# Substitutions in a minibinder against an SprT-like protein

The starting design was a 64-residue, three-helix minibinder, and its target was an SprT-like domain-containing protein from Cyanophyceae. All structures here were computed rather than measured, and every effect rests on how a structure prediction model rated the interface.

Target: MADPFVRGSDYLNRVRQLALDPSDIELPEDINDRIRICTWIGEHGDAVNAELQSCLDACHQCFGGDRRRPMRILAAPLAERLGVDALCNIHLDPVVIFVDVGRIDPADWLSVVVHEYAHAHLKSPGHGRSFLEVVTHLCLGLGLPPPTVEGTGDAPDDEKLLRHWPHCQSTRDPQRWWRGSP

Starting binder: MSSKGMTKEELIKEIYKLARDFLYKNMPEERAEDWLDEIREYMKKKNVEELQEFLELWEEIAAN

The binder lay across two stretches of the target. In the first, target D3, F5 and V6 met F22, L23 and N26 of binder helix 1, while target S9 and D10 made polar contacts with binder R31. In the second, target I31, N32 and I35 met I39 and Y42 of binder helix 2 and F54, L57 and W58 of helix 3. Binder W35 spanned both stretches, and binder E38 formed a salt bridge with target R34.

All substitutions were in the binder. Each variant was built from and compared with the best design so far, called the parent.

## F22I+L57E

Binder F22 packed against target D3, F5 and V6, and binder L57 against target I35. Replacing them with isoleucine and glutamate was computed to be unfavorable, and the variant had no reliable docked position. A carboxylate is a poor partner for isoleucine, so L57E was a plausible cause, though F22I may have contributed.

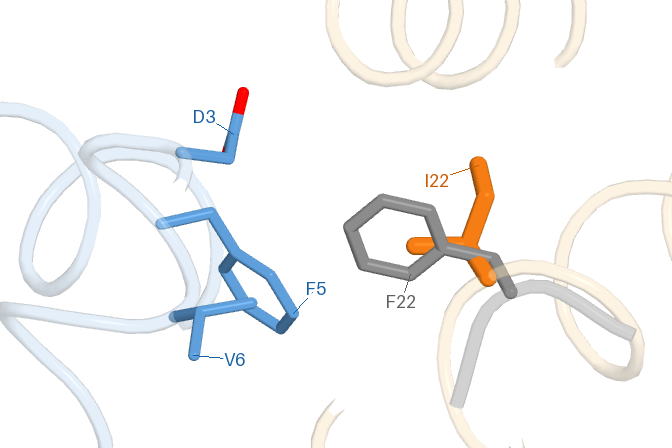
F22I beside target D3, F5 and V6, with the old side chain gray, the new one orange and target residues blue. These views use one predicted model apiece and draw its polar contacts as dashes; the description keeps to bonds found in a majority of the models.

## F22M+N26Q

Here F22 became methionine, and its helix 1 neighbor N26, which rested on target V6, became glutamine. Predicted binding was essentially unchanged, and the parent was kept.

M22 touched target D3 and F5 but not V6. Q26 packed on target D3 and V6 and hydrogen-bonded to the D3 backbone. Binder M27 also reached target V6, and binder L57 reached target R36. These gains may have offset the loss of the ring.

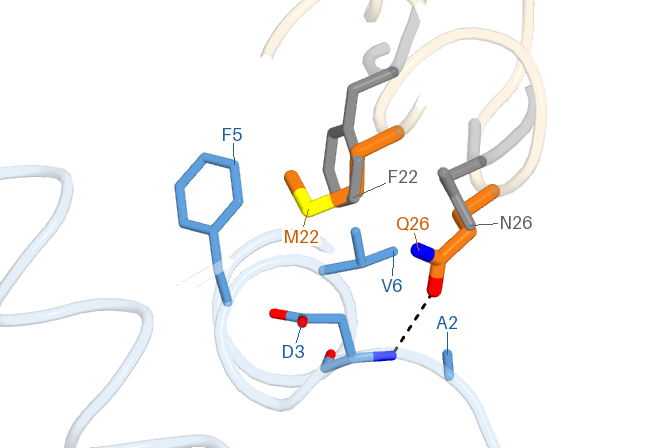
F22M+N26Q with target A2, D3, F5 and V6.

## F22L+R31T

Leucine replaced the F22 ring over target D3, F5 and V6. Threonine replaced binder R31, which hydrogen-bonded to target S9 and formed a salt bridge with target D10. The variant underperformed in silico. Its placement was too uncertain to show which substitution was responsible.

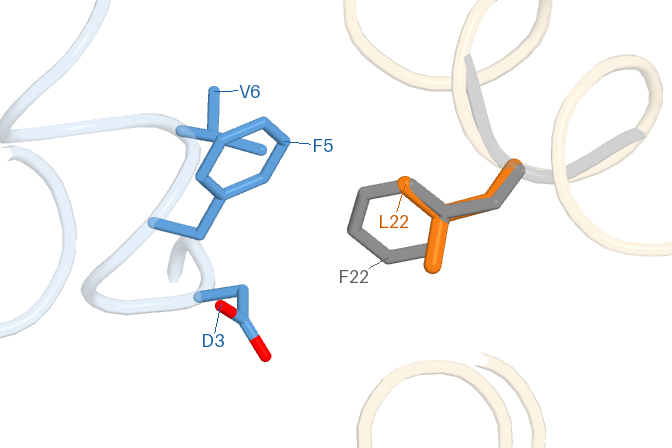
F22L near target D3, F5 and V6, with the variant overlaid on the parent's pose.

## F22W+E38K

This variant enlarged the ring at position 22 and reversed the charge of binder E38, the partner of target R34. It was predicted to bind more weakly and gave no dependable pose. Lysine could have repelled the target arginine, or tryptophan could have crowded target D3, F5 and V6.

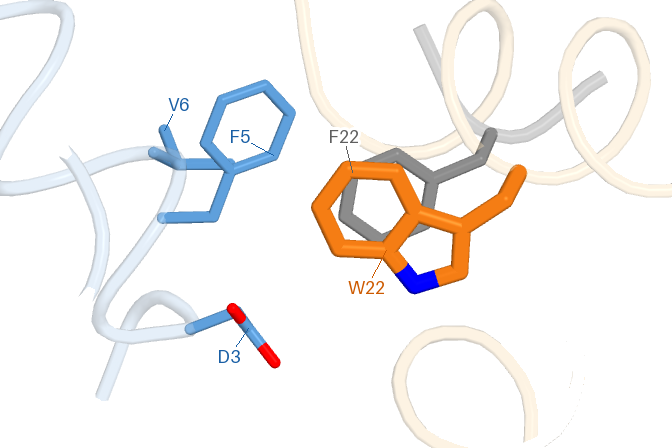
F22W next to target D3, F5 and V6.

## N26L+I39K

Binder N26 lay against target V6, and binder I39 in helix 2 against target I31. With leucine and lysine in their places, the design was a far poorer predicted binder and could not be docked with confidence. Burying a charge against target I31 seemed the likelier problem, but neither substitution was tested alone.

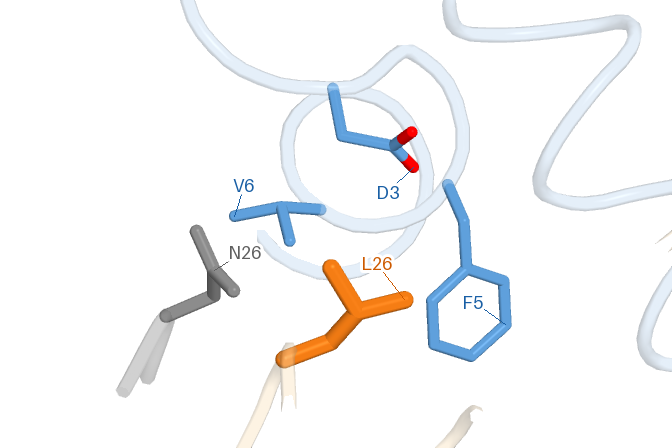
N26L alongside target D3, F5 and V6.

## K8R

Binder K8, in helix 1, made no consistent contact with the target. The change to arginine was computed to be neutral and was not adopted. R8 also stayed clear of the target and carried the same charge.

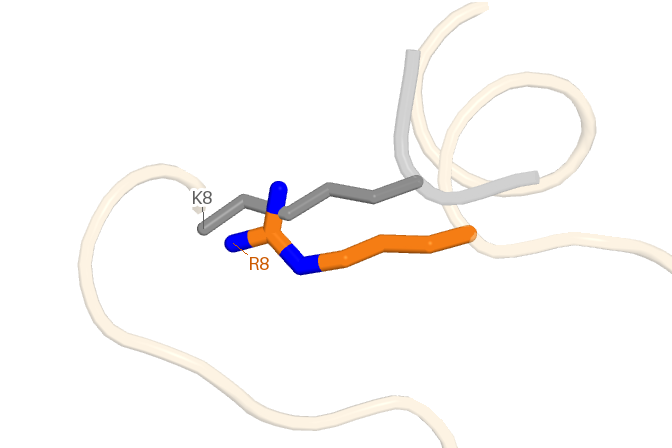
K8R, with no target residue close enough to draw.

## D34G

Binder D34 sat in helix 2 without a regular partner on the target. The glycine variant performed about as well as the parent in silico, so the parent remained. G34 made no steady contact either. Glycine tends to destabilize helices, a cost that an interface rating might miss.

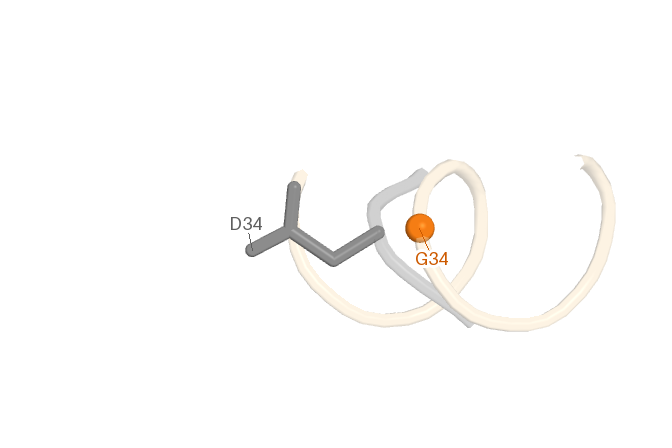
D34G, with no target residue within drawing range.

## M27F

Binder M27, in the loop after helix 1, only grazed target S9. With phenylalanine there, the variant was predicted to bind more tightly and became the parent.

F27 packed against target F5, V6 and S9, while binder W35 lost its contact with target R34. Because this was a single substitution, the gain belonged to M27F. The broad, rigid ring probably covered the nonpolar F5 and V6 patch better than flexible methionine had.

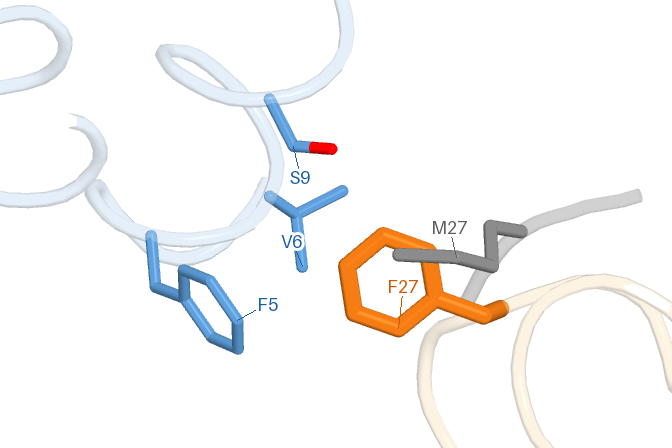
M27F with target F5, V6 and S9.

## R31L+E53F

Leucine replaced binder R31, the partner of target S9 and D10, and phenylalanine replaced E53 of helix 3, which brushed target R36. The pair was computed to be unfavorable.

L31 had no lasting target contact, while F53 packed on target N32 and R36. The lost polar bonds may have mattered, or the ring may have suited its polar neighbors poorly. New packing did not guarantee a better prediction.

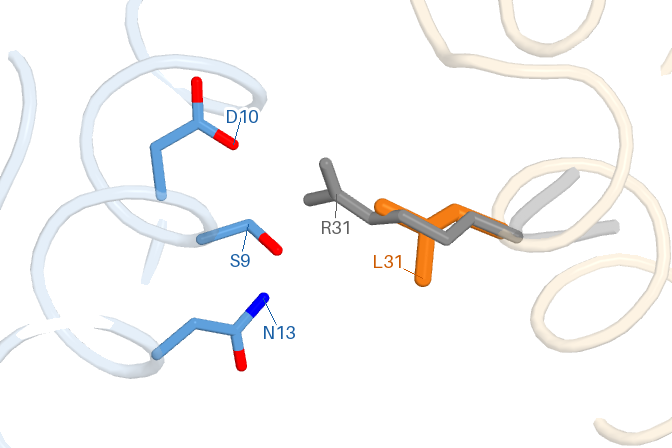
R31L with target S9, D10 and N13.

## Y42W+E53D

Binder Y42 in helix 2, packed on target I31 and N32, became tryptophan. Binder E53, at the fringe of target R36, was shortened to aspartate. This variant outperformed the parent in silico, and both substitutions were carried forward.

W42 kept the tyrosine's packing partners and added packing and a hydrogen bond with target D30. Binder K46 gained a salt bridge to the same aspartate, while D53 still only skimmed target R36. The indole, with its larger face and NH donor, was the likelier source of the gain, although it was not isolated.

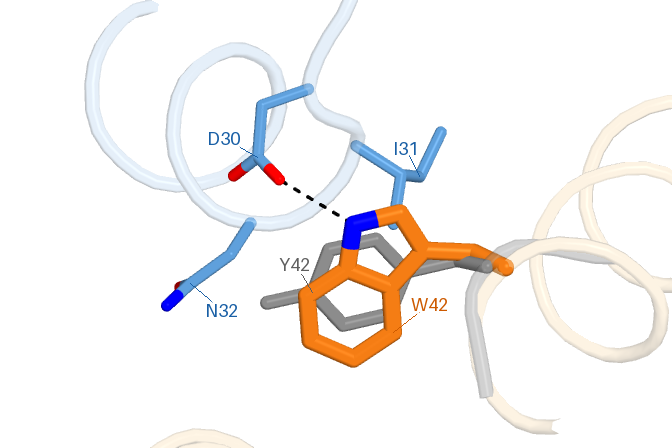
Y42W with target D30, I31 and N32.

## F22N+R31V

Binder F22 still lay over target D3, F5 and V6, and binder R31 still bonded to target S9 and D10. Exchanging them for asparagine and valine gave a better predicted binder, which became the parent.

N22 hydrogen-bonded to target D3, and V31 had no steady target contact. Binder L23 gained packing on target F5, binder I39 on target I35, and binder I61 on target D3, while the binder's K46 salt bridge disappeared.

With F27 now covering target F5 and V6, position 22 may have been free to serve D3 with a small polar side chain. The two substitutions could not be separated, but the R31 salt bridge was evidently dispensable in this setting.

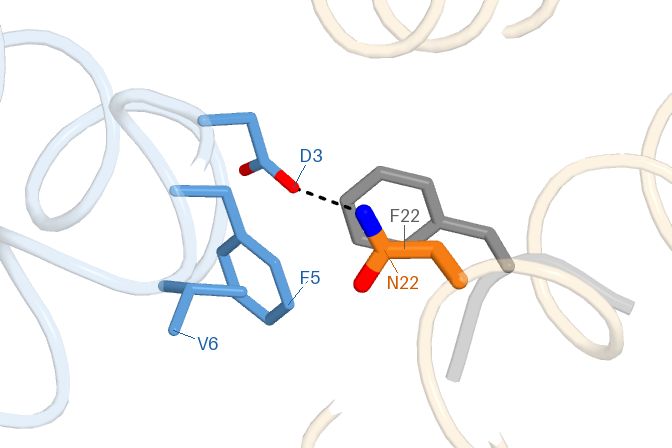
F22N with target D3, F5 and V6.

## E33D+R40V

Neither E33 nor R40, both in binder helix 2, regularly touched the target. Substituting aspartate and valine left predicted binding about the same, and the parent stood. The new side chains also lay outside the interface.

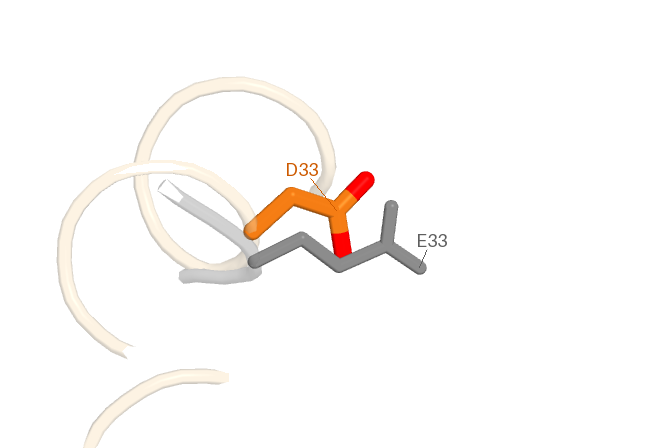
E33D, with no target residue near enough to show.

## K44A

Binder K44, farther along helix 2, had no steady target partner. Trimming it to alanine was computed to make little difference and was not retained. A44 likewise formed no persistent contact.

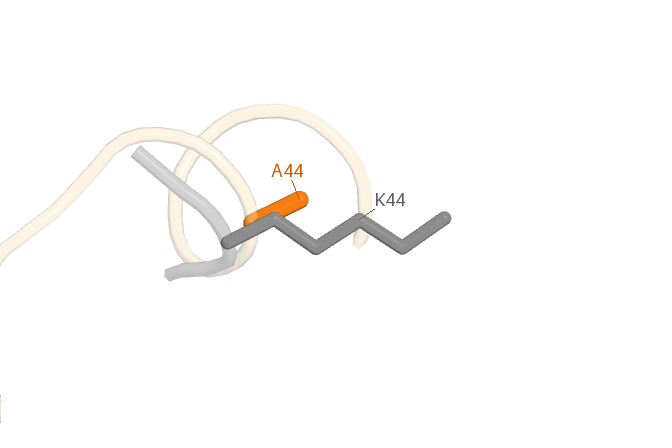
K44A, with no target residue close enough to appear.

## E38Y+I61W

Binder E38 packed on target I31 and paired with target R34, while I61 of binder helix 3 packed on target D3 and F5. With tyrosine and tryptophan at these positions, the variant was predicted to bind much more weakly, and no trustworthy pose emerged. Tyrosine removed the charge needed for the salt bridge, and either ring might have overfilled its site.

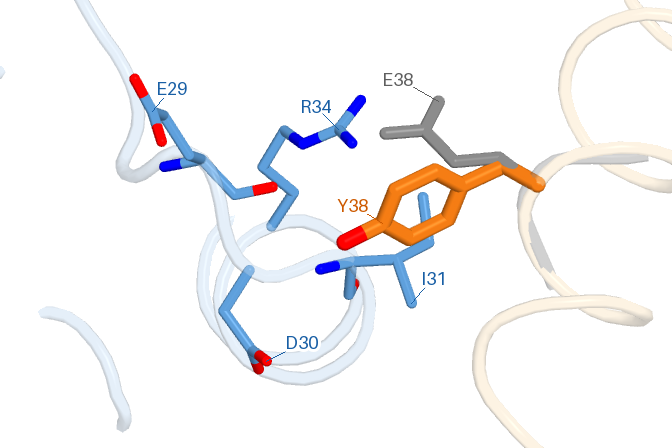
E38Y near target E29, D30, I31 and R34, with the variant superposed on the parent's pose.

## L57K

Binder L57 in helix 3 rested on target I35 and R36. Lysine at this position was computed to be strongly unfavorable, leaving the binder without a convincing placement. Its charge would have faced both an isoleucine and a positive arginine. Since the L57E-containing variant also underperformed, the simplest inference was that target I35 needed a nonpolar partner.

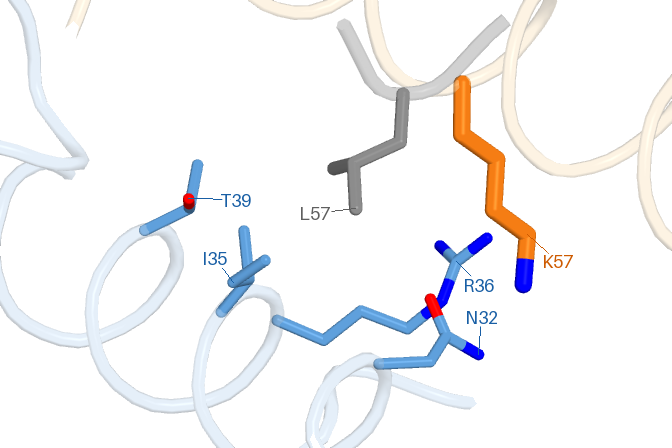
L57K near target N32, I35, R36 and T39, with the variant laid onto the parent's pose.

## The design with F22N+M27F+R31V+Y42W+E53D

The best design overall was a far better predicted binder than the starting one, and its interface was modelled with confidence.

Final binder: MSSKGMTKEELIKEIYKLARDNLYKNFPEEVAEDWLDEIREWMKKKNVEELQDFLELWEEIAAN

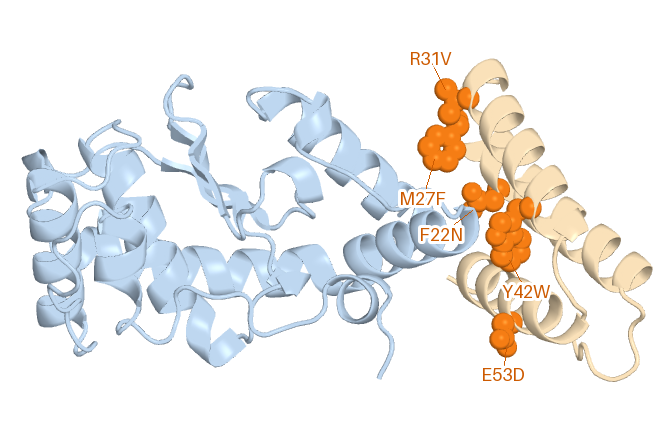
The final complex, with the target pale blue, the binder pale orange and side chains that differ from the start as orange spheres.

## What this target wants from a binder

The predictions favored nonpolar cover for two target patches. Target F5 and V6 were well served by a phenylalanine at binder position 27, with binder L23, W35, W58 and I61 also meeting F5. Target I31 and I35 were covered between them by binder W35, I39, W42, F54, L57 and W58. The most direct evidence supported an aromatic ring at 27 and a nonpolar side chain at 57.

At the rim, the favored design offered polar partners: asparagine at binder 22 for target D3, tryptophan at 42 for target D30, and glutamate at 38 for target R34. Support for these came from paired substitutions and was less certain. Arginine at binder 31 was not required, and the changes at 8, 33, 34, 40 and 44 had little computed effect.

The predictions argued against lysine at binder 57 and, more tentatively, against glutamate at 57, lysine at 39, loss of the acid at 38, and bulky rings at 53 or 61.